Biochemist: An isoleucine juts from a loop of our target, bacterial 50S ribosomal protein L30, amid a crowd of arginines. The binder is an antibody Fv, numbered sequentially along each chain.

Target: MANTAGSRVLRITLKRSGIGCPRYQRETLRGLGLTRLGKTTTRHDSPSLQGRLRTVRHLIEVCEHES

Starting design: VH: QVQLVQSGAEVKKPGSSVKVSCKASGGTSSNKAISWVRQAPGQGLEWMGWIEIDDGETNYAQKFQGRVIITADESSNTAYMELNSLKSEDTAVYYCAKFYLERYYNSGKYYPAGLGIWGQGTMVTVSS VL: DIVLTQTPLSLPVSLGDQASISCRSSQSLLSFDGDNELHWYLQKPGQSPKLLIYKASKRFSGVPDRFSGSGSGTDFTLKISRVEAEDLGVYFCSQLSKDETITFGAGTKLELK

This is the structural model for those sequences.
């Protein structure tokens, strides 16, 4: 599909510190731009994103983004 | 049981540097997060920074930014704290401490919750 | 930086007394997951600090139940129901900020009258 007009947008919030977590989890947080507790980013939903979210699910909150 | 063993006491002149080591041993914990905290004689506790030993990720207290360098050697499970341009007010006991990771039942995952294991401390005396 | 103000700075007691130590934060310590990032330590003379209470109210392993922590947001209290000789020393509160930095309170010295 050339456009993603129908793709879901997710709001991702860092709720718990990654201190002491395995390296791959901390790298995933950095890749999501979650650098401060309470920071929120928005991303288009995709299988790739879902894999990253699953890796750090215990540290984040995920909601559908509404305007 | 995880133990944190620090290098021995040091006497330094003003303007020099000191490097204190902290070796984590006796455990199988994957927790690699170590903080450095100092205490001047008769004074309170002052946090300097933390490091993740496995990849060297650090965070520093603003007061020490530019003067302290925290490093690690993953193969020896050792963290180091180097303090430059020493002054007499840097005379203190320097502690390393490992974050306590609380296990959360629902996820089975671990979360940081204070500094649970402390080294024995290293006295650094700065005098002319 | 978040400032933690402990009161009193010195607390003279008799053995068997109840003791109460306050820690007030310049900013709320309630995290976005509902935990308070406030921890208590005891440092006995000549020893390293030891964790007593984490996340405001949870006792660390091996800490007697005469120690209790309470509070939320900016105001926190450590209580000792009946002071024993091994409880004497300096009590520190600490916090973990949203930037994952740590500060300590100045300490409260619990000492005999």
């Amino acid at each position: 599909m050339a456009n993603t007009a129908g793709s879901r947008v997710l709001r991702i919030t860092l709720k718990r510190s990654g201190i002491g977590c395995p390296r791959y989890q901390r790298e995933t947080l950095r890749g999501l731009g979650l650098t401060r507790l309470g920071k929120t980013t928005t991303r288009h939903d995709s299988p790739s994103l879902q894999g990253r979210l699953r890796t750090v699910r215990h540290l984040i909150e995920v909601c559908e983004h509404e305007s | 049981q995880v133990q944190l063993v620090q290098s021995g006491a040091e006497v330094k002149k003003p303007g020099s540097s000191v490097k204190v080591s902290c070796k984590a041993s006796g455990g199988t914990s994957s927790n690699k997060a170590i903080s450095w905290v100092r205490q001047a004689p008769g004074q309170g506790l002052e946090w300097m920074g933390w490091i993740e030993i496995d990849d060297g990720e650090t965070n520093y207290a603003q007061k020490f930014q530019g003067r302290v360098i925290i490093t690690a050697d993953e193969s020896s499970n050792t963290a180091y704290m180097e303090l430059n341009s020493l002054k007499s007010e840097d005379t203190a006991v320097y502690y390393c401490a490992k974050f306590y990771l609380e296990r959360y039942y629902n996820s089975g995952k671990y979360y940081p919750a204070g500094l649970g294991i402390w080294g024995q401390g290293t006295m650094v005396t700065v005098s002319s | 930086d978040i400032v933690l103000t402990q009161t009193p700075l010195s607390l003279p007691v008799s053995l068997g007394d109840q003791a109460s130590i306050s820690c007030r934060s310049s900013q709320s310590l309630l995290s976005f997951d509902g935990d308070n990032e406030l921890h208590w330590y005891l440092q006995k003379p000549g020893q390293s600090p030891k964790l007593l209470i984490y996340k405001a109210s949870k006792r660390f392993s091996g800490v007697p139940d005469r120690f209790s922590g309470s509070g939320s947001g900016t105001d926190f209290t450590l209580k000792i129901s009946r002071v024993e000789a091994e409880d004497l020393g300096v009590y520190f509160c600490s916090q973990l900020s949203k930037d994952e930095t740590i500060t300590f309170g100045a300490g409260t010295k619990l000492e005999l009258k």

What surrounds that isoleucine?

Structural biologist: All structures and outcomes here are computed predictions, not measurements. Binder residues carry VH or VL, and the rest are the target's. Ile19 nestles against VH Trp50, VH Phe99, VH Pro112 and VL Leu96, while acidic CDR-H2 faces the helix bearing Arg23, Arg26 and Arg30.

Biochemist: What do VH Glu52→Asn and VH Tyr104→Asp do to binding?

Structural biologist: Predicted binding becomes stronger. In CDR-H2, VH Asn52 gives up a salt bridge to Arg26 but keeps the hydrogen bond to Gly20's backbone. In CDR-H3, where tyrosine only grazed Arg16, VH Asp104 forms a salt bridge with it and packs against His58. That charge pairing may drive the gain, though neither substitution appears alone. This mutant becomes the working design.

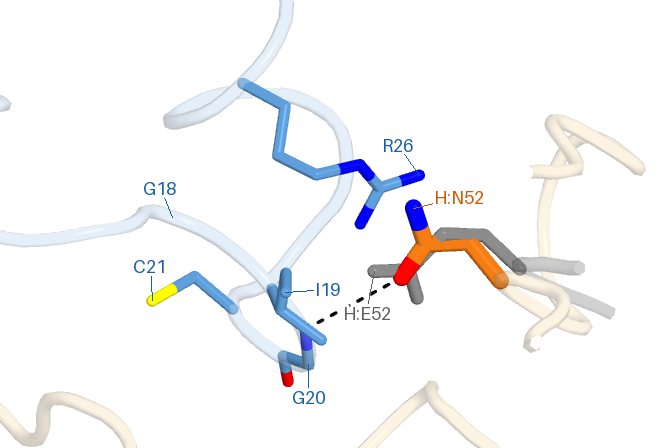
VH Glu52→Asn near Gly20 and Arg26, with the old side chain gray, the new one orange and target residues blue. Throughout, dashed lines are the polar contacts of just the one model drawn; the text goes by what most predictions agree on, which may be fewer bonds.

Biochemist: If it acquires VH Ser30→Phe, VH Asn31→Gln and VH Ala33→Leu, which way does binding move?

Structural biologist: Sharply downward, the prediction says. The original CDR-H1 residues are small: VH Ser30 and VH Asn31 skim Gly20, and VH Ala33 lies against Ile19. Extra bulk may crowd that loop, but the mutant has no reliable docked arrangement to inspect.

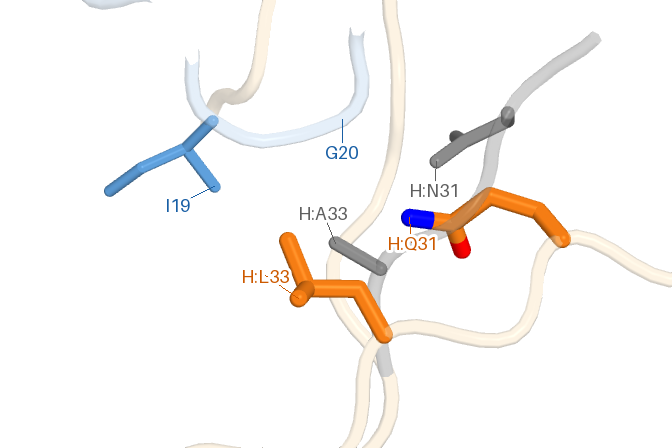
VH Ala33→Leu and VH Asn31→Gln beside Ile19 and Gly20.

Biochemist: With VH Phe99→Ala and VH Tyr111→Phe, does the Fv hold on as well?

Structural biologist: No, it is predicted to hold less well. VH Phe111 still lies against Arg16 without the hydroxyl, but VH Ala99 cannot reach Ile19 as the ring did. Lost hydrophobic cover seems a likely cost.

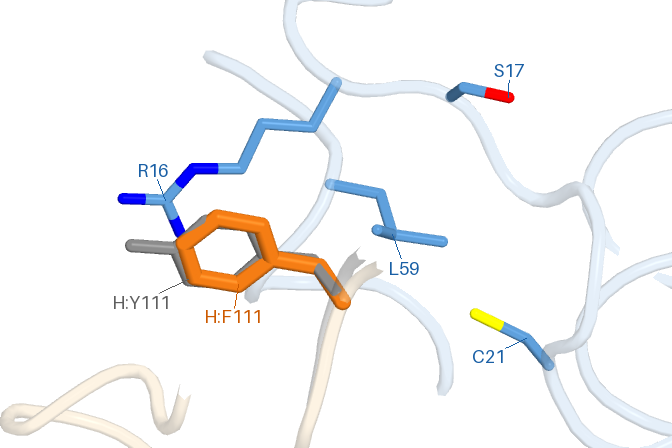
VH Tyr111→Phe with Arg16, Ser17 and Leu59.

Biochemist: What follows from VH Asp55→Lys with VL Phe32→Tyr?

Structural biologist: Much weaker predicted binding, with no trustworthy placement of the Fv. VH Asp55 pairs with Arg26 and Arg30, so lysine there would probably be repelled. The added hydroxyl in CDR-L1, where VL Phe32 rests on Thr13 and Lys15, cannot be judged separately.

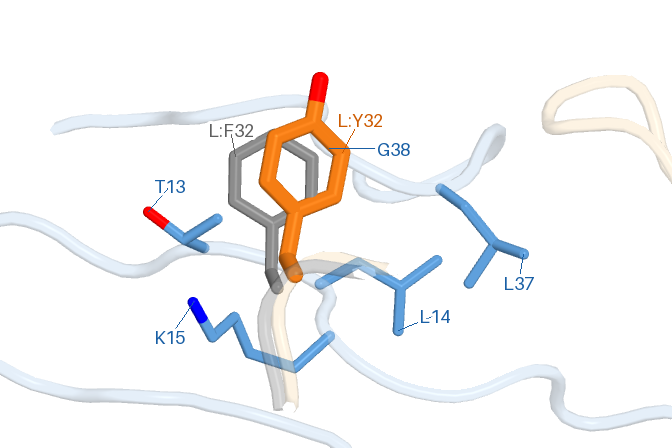
VL Phe32→Tyr near Thr13, Lys15 and Leu37.

Biochemist: Suppose we take VH Asp104→Arg and VH Pro112→Val?

Structural biologist: Binding is expected to fall steeply. The salt bridge to Arg16 gives way to neighboring positive charges, which should repel. VH Val112 keeps proline's contact with Ile19 but loses Ser17.

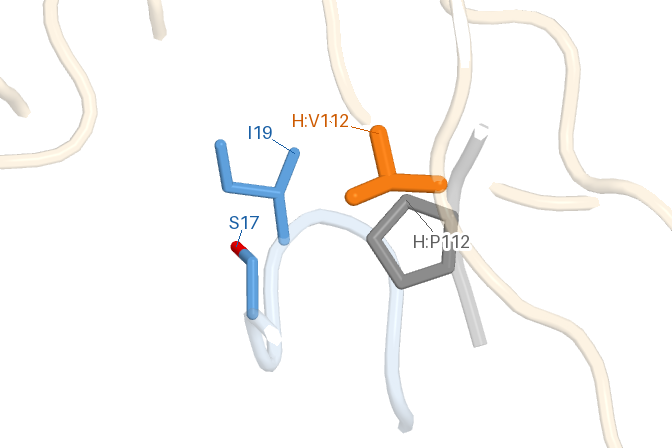
VH Pro112→Val beside Ser17 and Ile19.

Biochemist: Does the grip survive VH Phe99→Leu and VH Pro112→Asn?

Structural biologist: It loosens greatly in the prediction. VH Leu99 still touches Ile19, while VH Asn112 trades packing for hydrogen bonds to the backbone of Ser17 and Ile19. Those bonds may be poor compensation for a smaller, more polar cradle around the isoleucine.

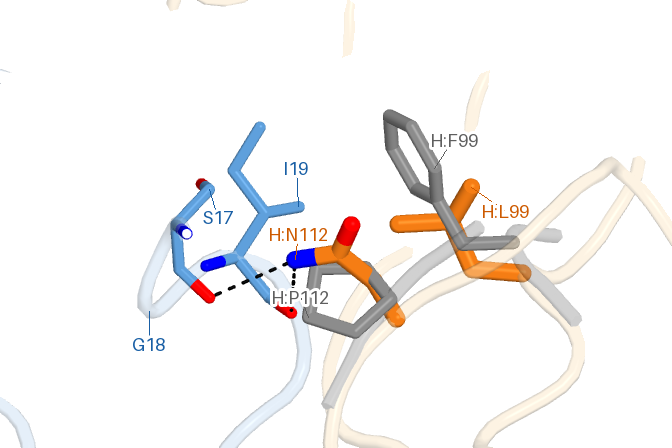
VH Pro112→Asn and VH Phe99→Leu around Ser17 and Ile19.

Biochemist: What is the effect of VH Asn106→Trp, VH Tyr110→Glu and VL Lys98→Tyr?

Structural biologist: Modelled binding weakens. VH Trp106 loses a backbone hydrogen bond to Arg57, while VH Glu110 keeps the one to His58. In CDR-L3, VL Tyr98 retains its backbone bond to Leu37 but stops packing there, and VL Asp99 loses its salt bridge to Arg36. Neither new ring appears to repay those losses.

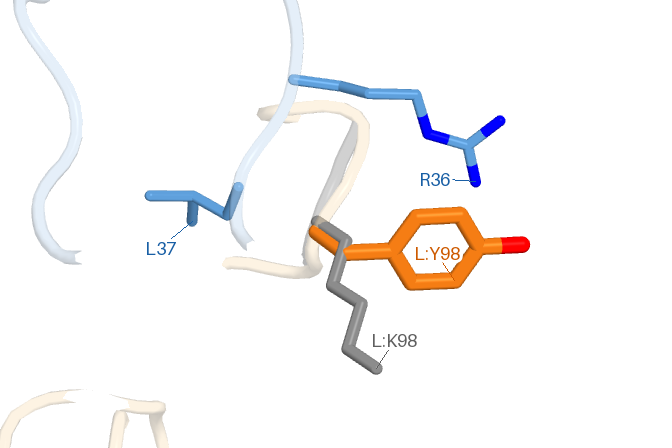
VL Lys98→Tyr beside Arg36 and Leu37.

Biochemist: Where would VH Asp104→Asn, VH Ser107→Tyr and VL Phe32→Leu take binding?

Structural biologist: Downward, by prediction. Neutral VH Asn104 keeps His58 but forfeits the Arg16 salt bridge, and VL Leu32 keeps Lys15 but lets go of Thr13. VH Tyr107 adds His58 to serine's contact with Arg57, and salt bridges form elsewhere, apparently without making up the difference.

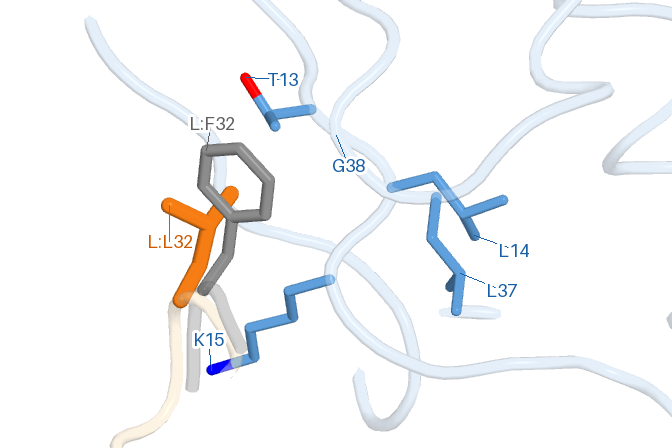
VL Phe32→Leu near Thr13 and Lys15.

Biochemist: Is the target held as firmly with VH Lys32→Thr, VH Leu101→Ile and VH Ser107→Asn?

Structural biologist: No, far less firmly in the model. VH Thr32 loses lysine's packing and backbone hydrogen bond with Gly20, and VH Asn107 leaves Arg57. VH Ile101 does settle against Gly20, but CDR-H2 loses bonds to Arg23 and Arg26, suggesting a wider disturbance.

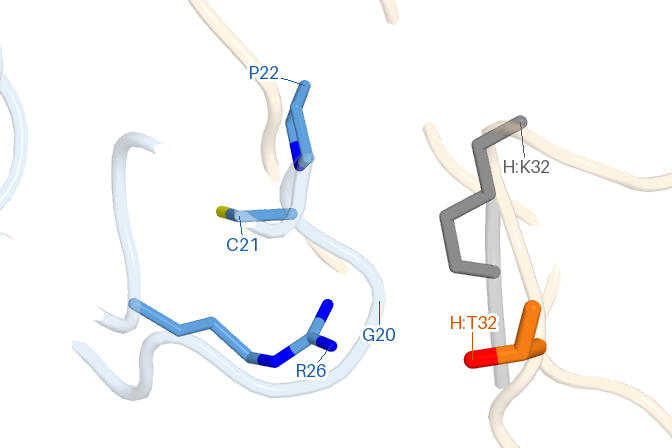
VH Lys32→Thr near Gly20, Cys21 and Pro22.

Biochemist: What comes of VH Ser30→Arg, VH Leu101→Met and VH Pro112→Ala?

Structural biologist: Computed binding strengthens, and this becomes the working design. Flexible VH Met101 packs against Gly20, which leucine merely brushed. VH Arg30 stays marginal, like the serine, and VH Ala112 makes less contact than proline. Methionine may help, but isoleucine also reached Gly20 in a poorer mutant, so contacts don't fully explain the gain.

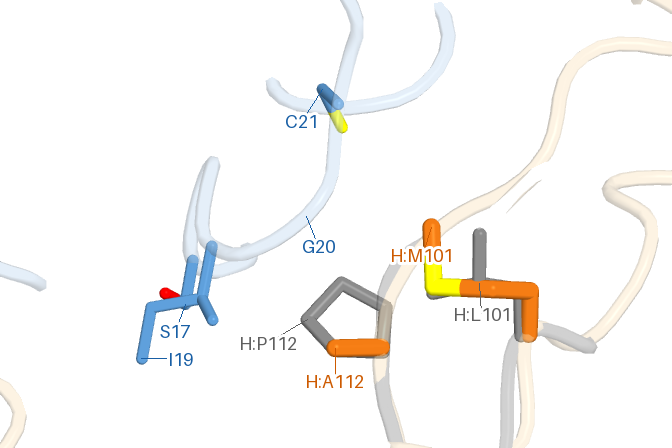
VH Leu101→Met and VH Pro112→Ala along Ser17, Ile19 and Gly20.

Biochemist: Add VH Asn52→Gln, VH Ser107→Thr and VL Lys98→Ala, and which way does it go?

Structural biologist: Upward, in the prediction, so these carry into the working design too. VH Gln52 preserves the contacts with Gly20 and Arg26, and VH Thr107 reaches His58 as well as Arg57. VL Ala98 drops Arg36 but keeps its packing and backbone bond with Leu37. Removing a positive charge beside an arginine plausibly helps, though tyrosine did that without rescuing its mutant. VL Leu30 also meets Leu37, and VL Asp33 pairs with Lys15.

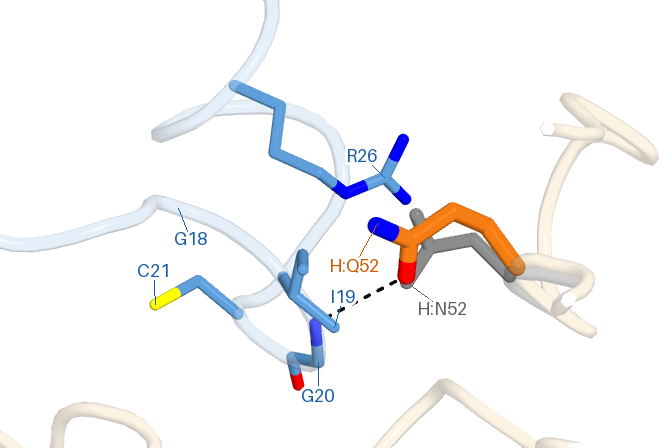
VH Asn52→Gln near Gly20 and Arg26.

Biochemist: Does it hold as well with VH Tyr111→Glu, VL Leu30→Gln and VL Glu100→Ser?

Structural biologist: No, the predicted hold is much poorer. VH Glu111 replaces tyrosine's hydrogen bond to Arg16 with a salt bridge, but VH Asp104 loses its own, perhaps through competition. VL Gln30 abandons Leu37, and VL Ser100 loses glutamate's hydrogen bond to Ser17.

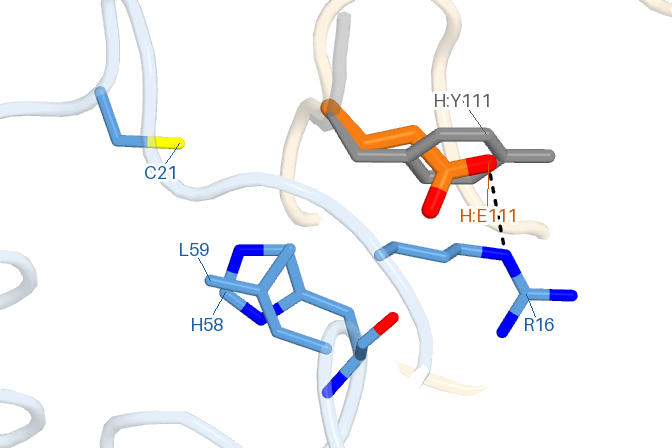
VH Tyr111→Glu with Arg16, His58 and Leu59.

Biochemist: What consequence do VH Asp104→Phe and VL Ser97→Leu have?

Structural biologist: Predicted binding becomes far weaker. VH Phe104 packs against Arg16 and His58 but offers no countercharge, while VL Leu97, like serine, hardly meets Leu37. The missing salt bridge is my main suspect, consistent with the arginine and asparagine mutants at VH 104.

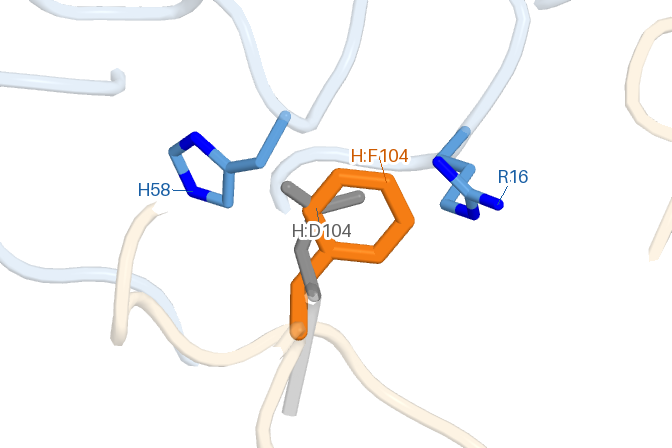
VH Asp104→Phe beside Arg16 and His58.

Biochemist: And if the working design acquires VH Arg30→Lys, VH Lys109→Arg and VH Tyr111→Asp?

Structural biologist: Expect a steep drop. VH Lys30 remains peripheral, and VH Arg109 keeps lysine's hydrogen bonds to the backbone of Arg54 and Thr55. VH Asp111 forms a salt bridge to Arg16, while VL Asp33 loses its bridge to Lys15. The contacts explain little, but an acid may be a poor substitute for tyrosine's broad ring.

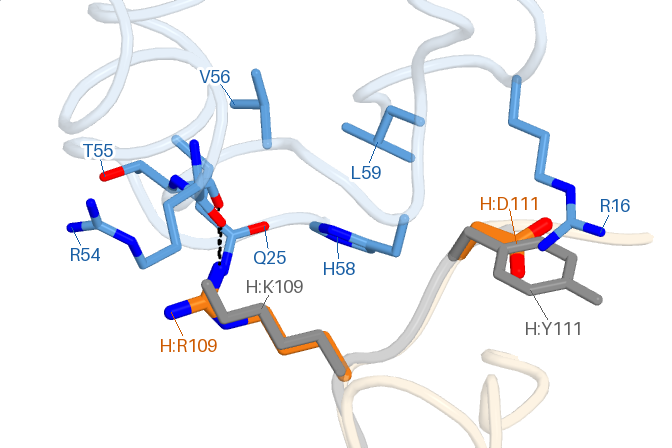
VH Lys109→Arg and VH Tyr111→Asp among Arg16, Arg54, Thr55 and His58.

Biochemist: Is the grip as good with VH Asp54→Tyr, VH Phe99→Ala and VH Tyr111→Ala?

Structural biologist: No, it is modelled as much worse. VH Tyr54 still touches Arg23 but loses the hydrogen bonds there and the salt bridge to Arg26. VH Ala99 leaves Ile19, and VH Ala111 scarcely reaches Arg16. Three anchors suffer together, so the blame can't be apportioned.

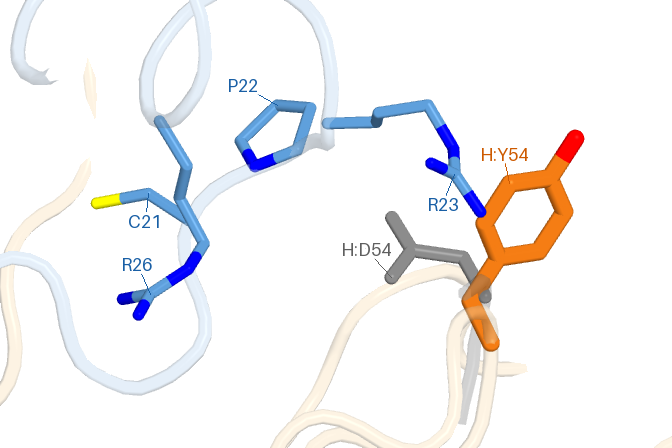
VH Asp54→Tyr near Arg23 and Arg26.

Biochemist: What do VH Tyr111→Arg, VL Leu96→Phe and VL Asp99→His do?

Structural biologist: They greatly weaken predicted binding. VH Arg111 gains a hydrogen bond to His58's backbone but puts positive charge beside Arg16, which loses VH Asp104 despite finding VL partners. VL Phe96 keeps Ile19 and exchanges Leu37 for Ser17, while VL His99 stays as remote from Arg36 as the aspartate. Repulsion probably contributes.

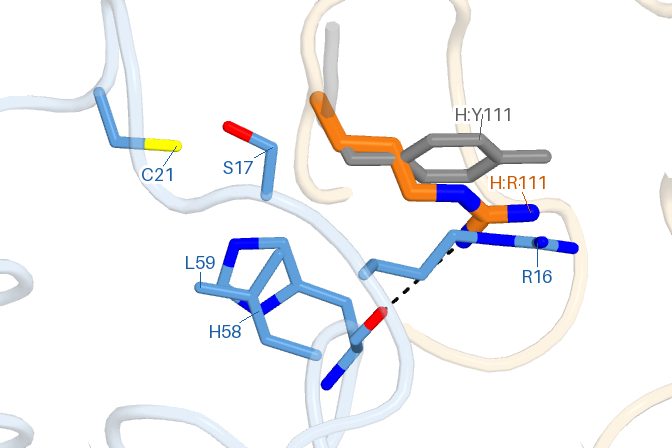
VH Tyr111→Arg with Arg16, His58 and Leu59.

Biochemist: Which design comes out best overall?

Structural biologist: The one carrying VH Ser30→Arg, VH Glu52→Gln, VH Leu101→Met, VH Tyr104→Asp, VH Ser107→Thr, VH Pro112→Ala and VL Lys98→Ala. It is predicted to bind far better than the start, through a confidently modelled interface.

Final design: VH: QVQLVQSGAEVKKPGSSVKVSCKASGGTSRNKAISWVRQAPGQGLEWMGWIQIDDGETNYAQKFQGRVIITADESSNTAYMELNSLKSEDTAVYYCAKFYMERDYNTGKYYAAGLGIWGQGTMVTVSS VL: DIVLTQTPLSLPVSLGDQASISCRSSQSLLSFDGDNELHWYLQKPGQSPKLLIYKASKRFSGVPDRFSGSGSGTDFTLKISRVEAEDLGVYFCSQLSADETITFGAGTKLELK

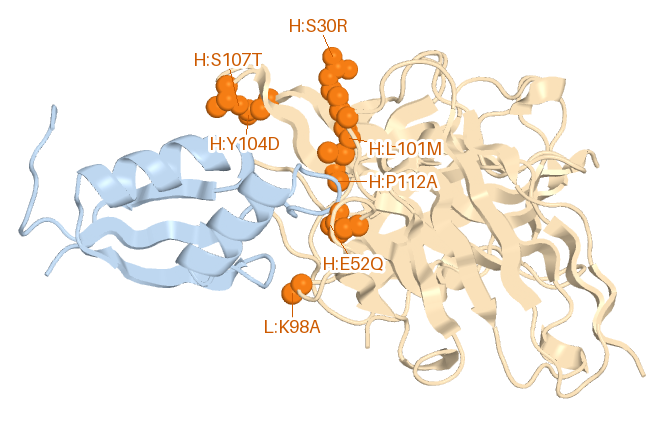
The final complex, with the target pale blue, the binder pale orange and side chains that differ from the start as orange spheres.

Biochemist: So what does this target want from a binder?

Structural biologist: The predictions favor a hydrophobic cradle for Ile19, flanked by well-placed acids. VH Trp50, VH Phe99, VH Ala112 and VL Leu96 form the cradle, with VH Lys32, VH Gln52 and VH Met101 against Gly20. VH Asp54, VH Asp55 and VH Glu57 meet the arginine-rich helix, while Arg16 suits an acid at VH 104 and tyrosine at VH 111. VH Thr107 and VH Lys109 lie against His58, VL Phe32 covers Thr13 and Lys15, and nonpolar VL Leu30 and VL Ala98 meet Leu37.

The predictions disfavor positive charges facing Arg16 or Arg26, extra bulk at VH 33, shrinking VH Phe99 and replacing VH Tyr111, even with an acid. Since every mutant combines substitutions, each of these preferences remains an inference.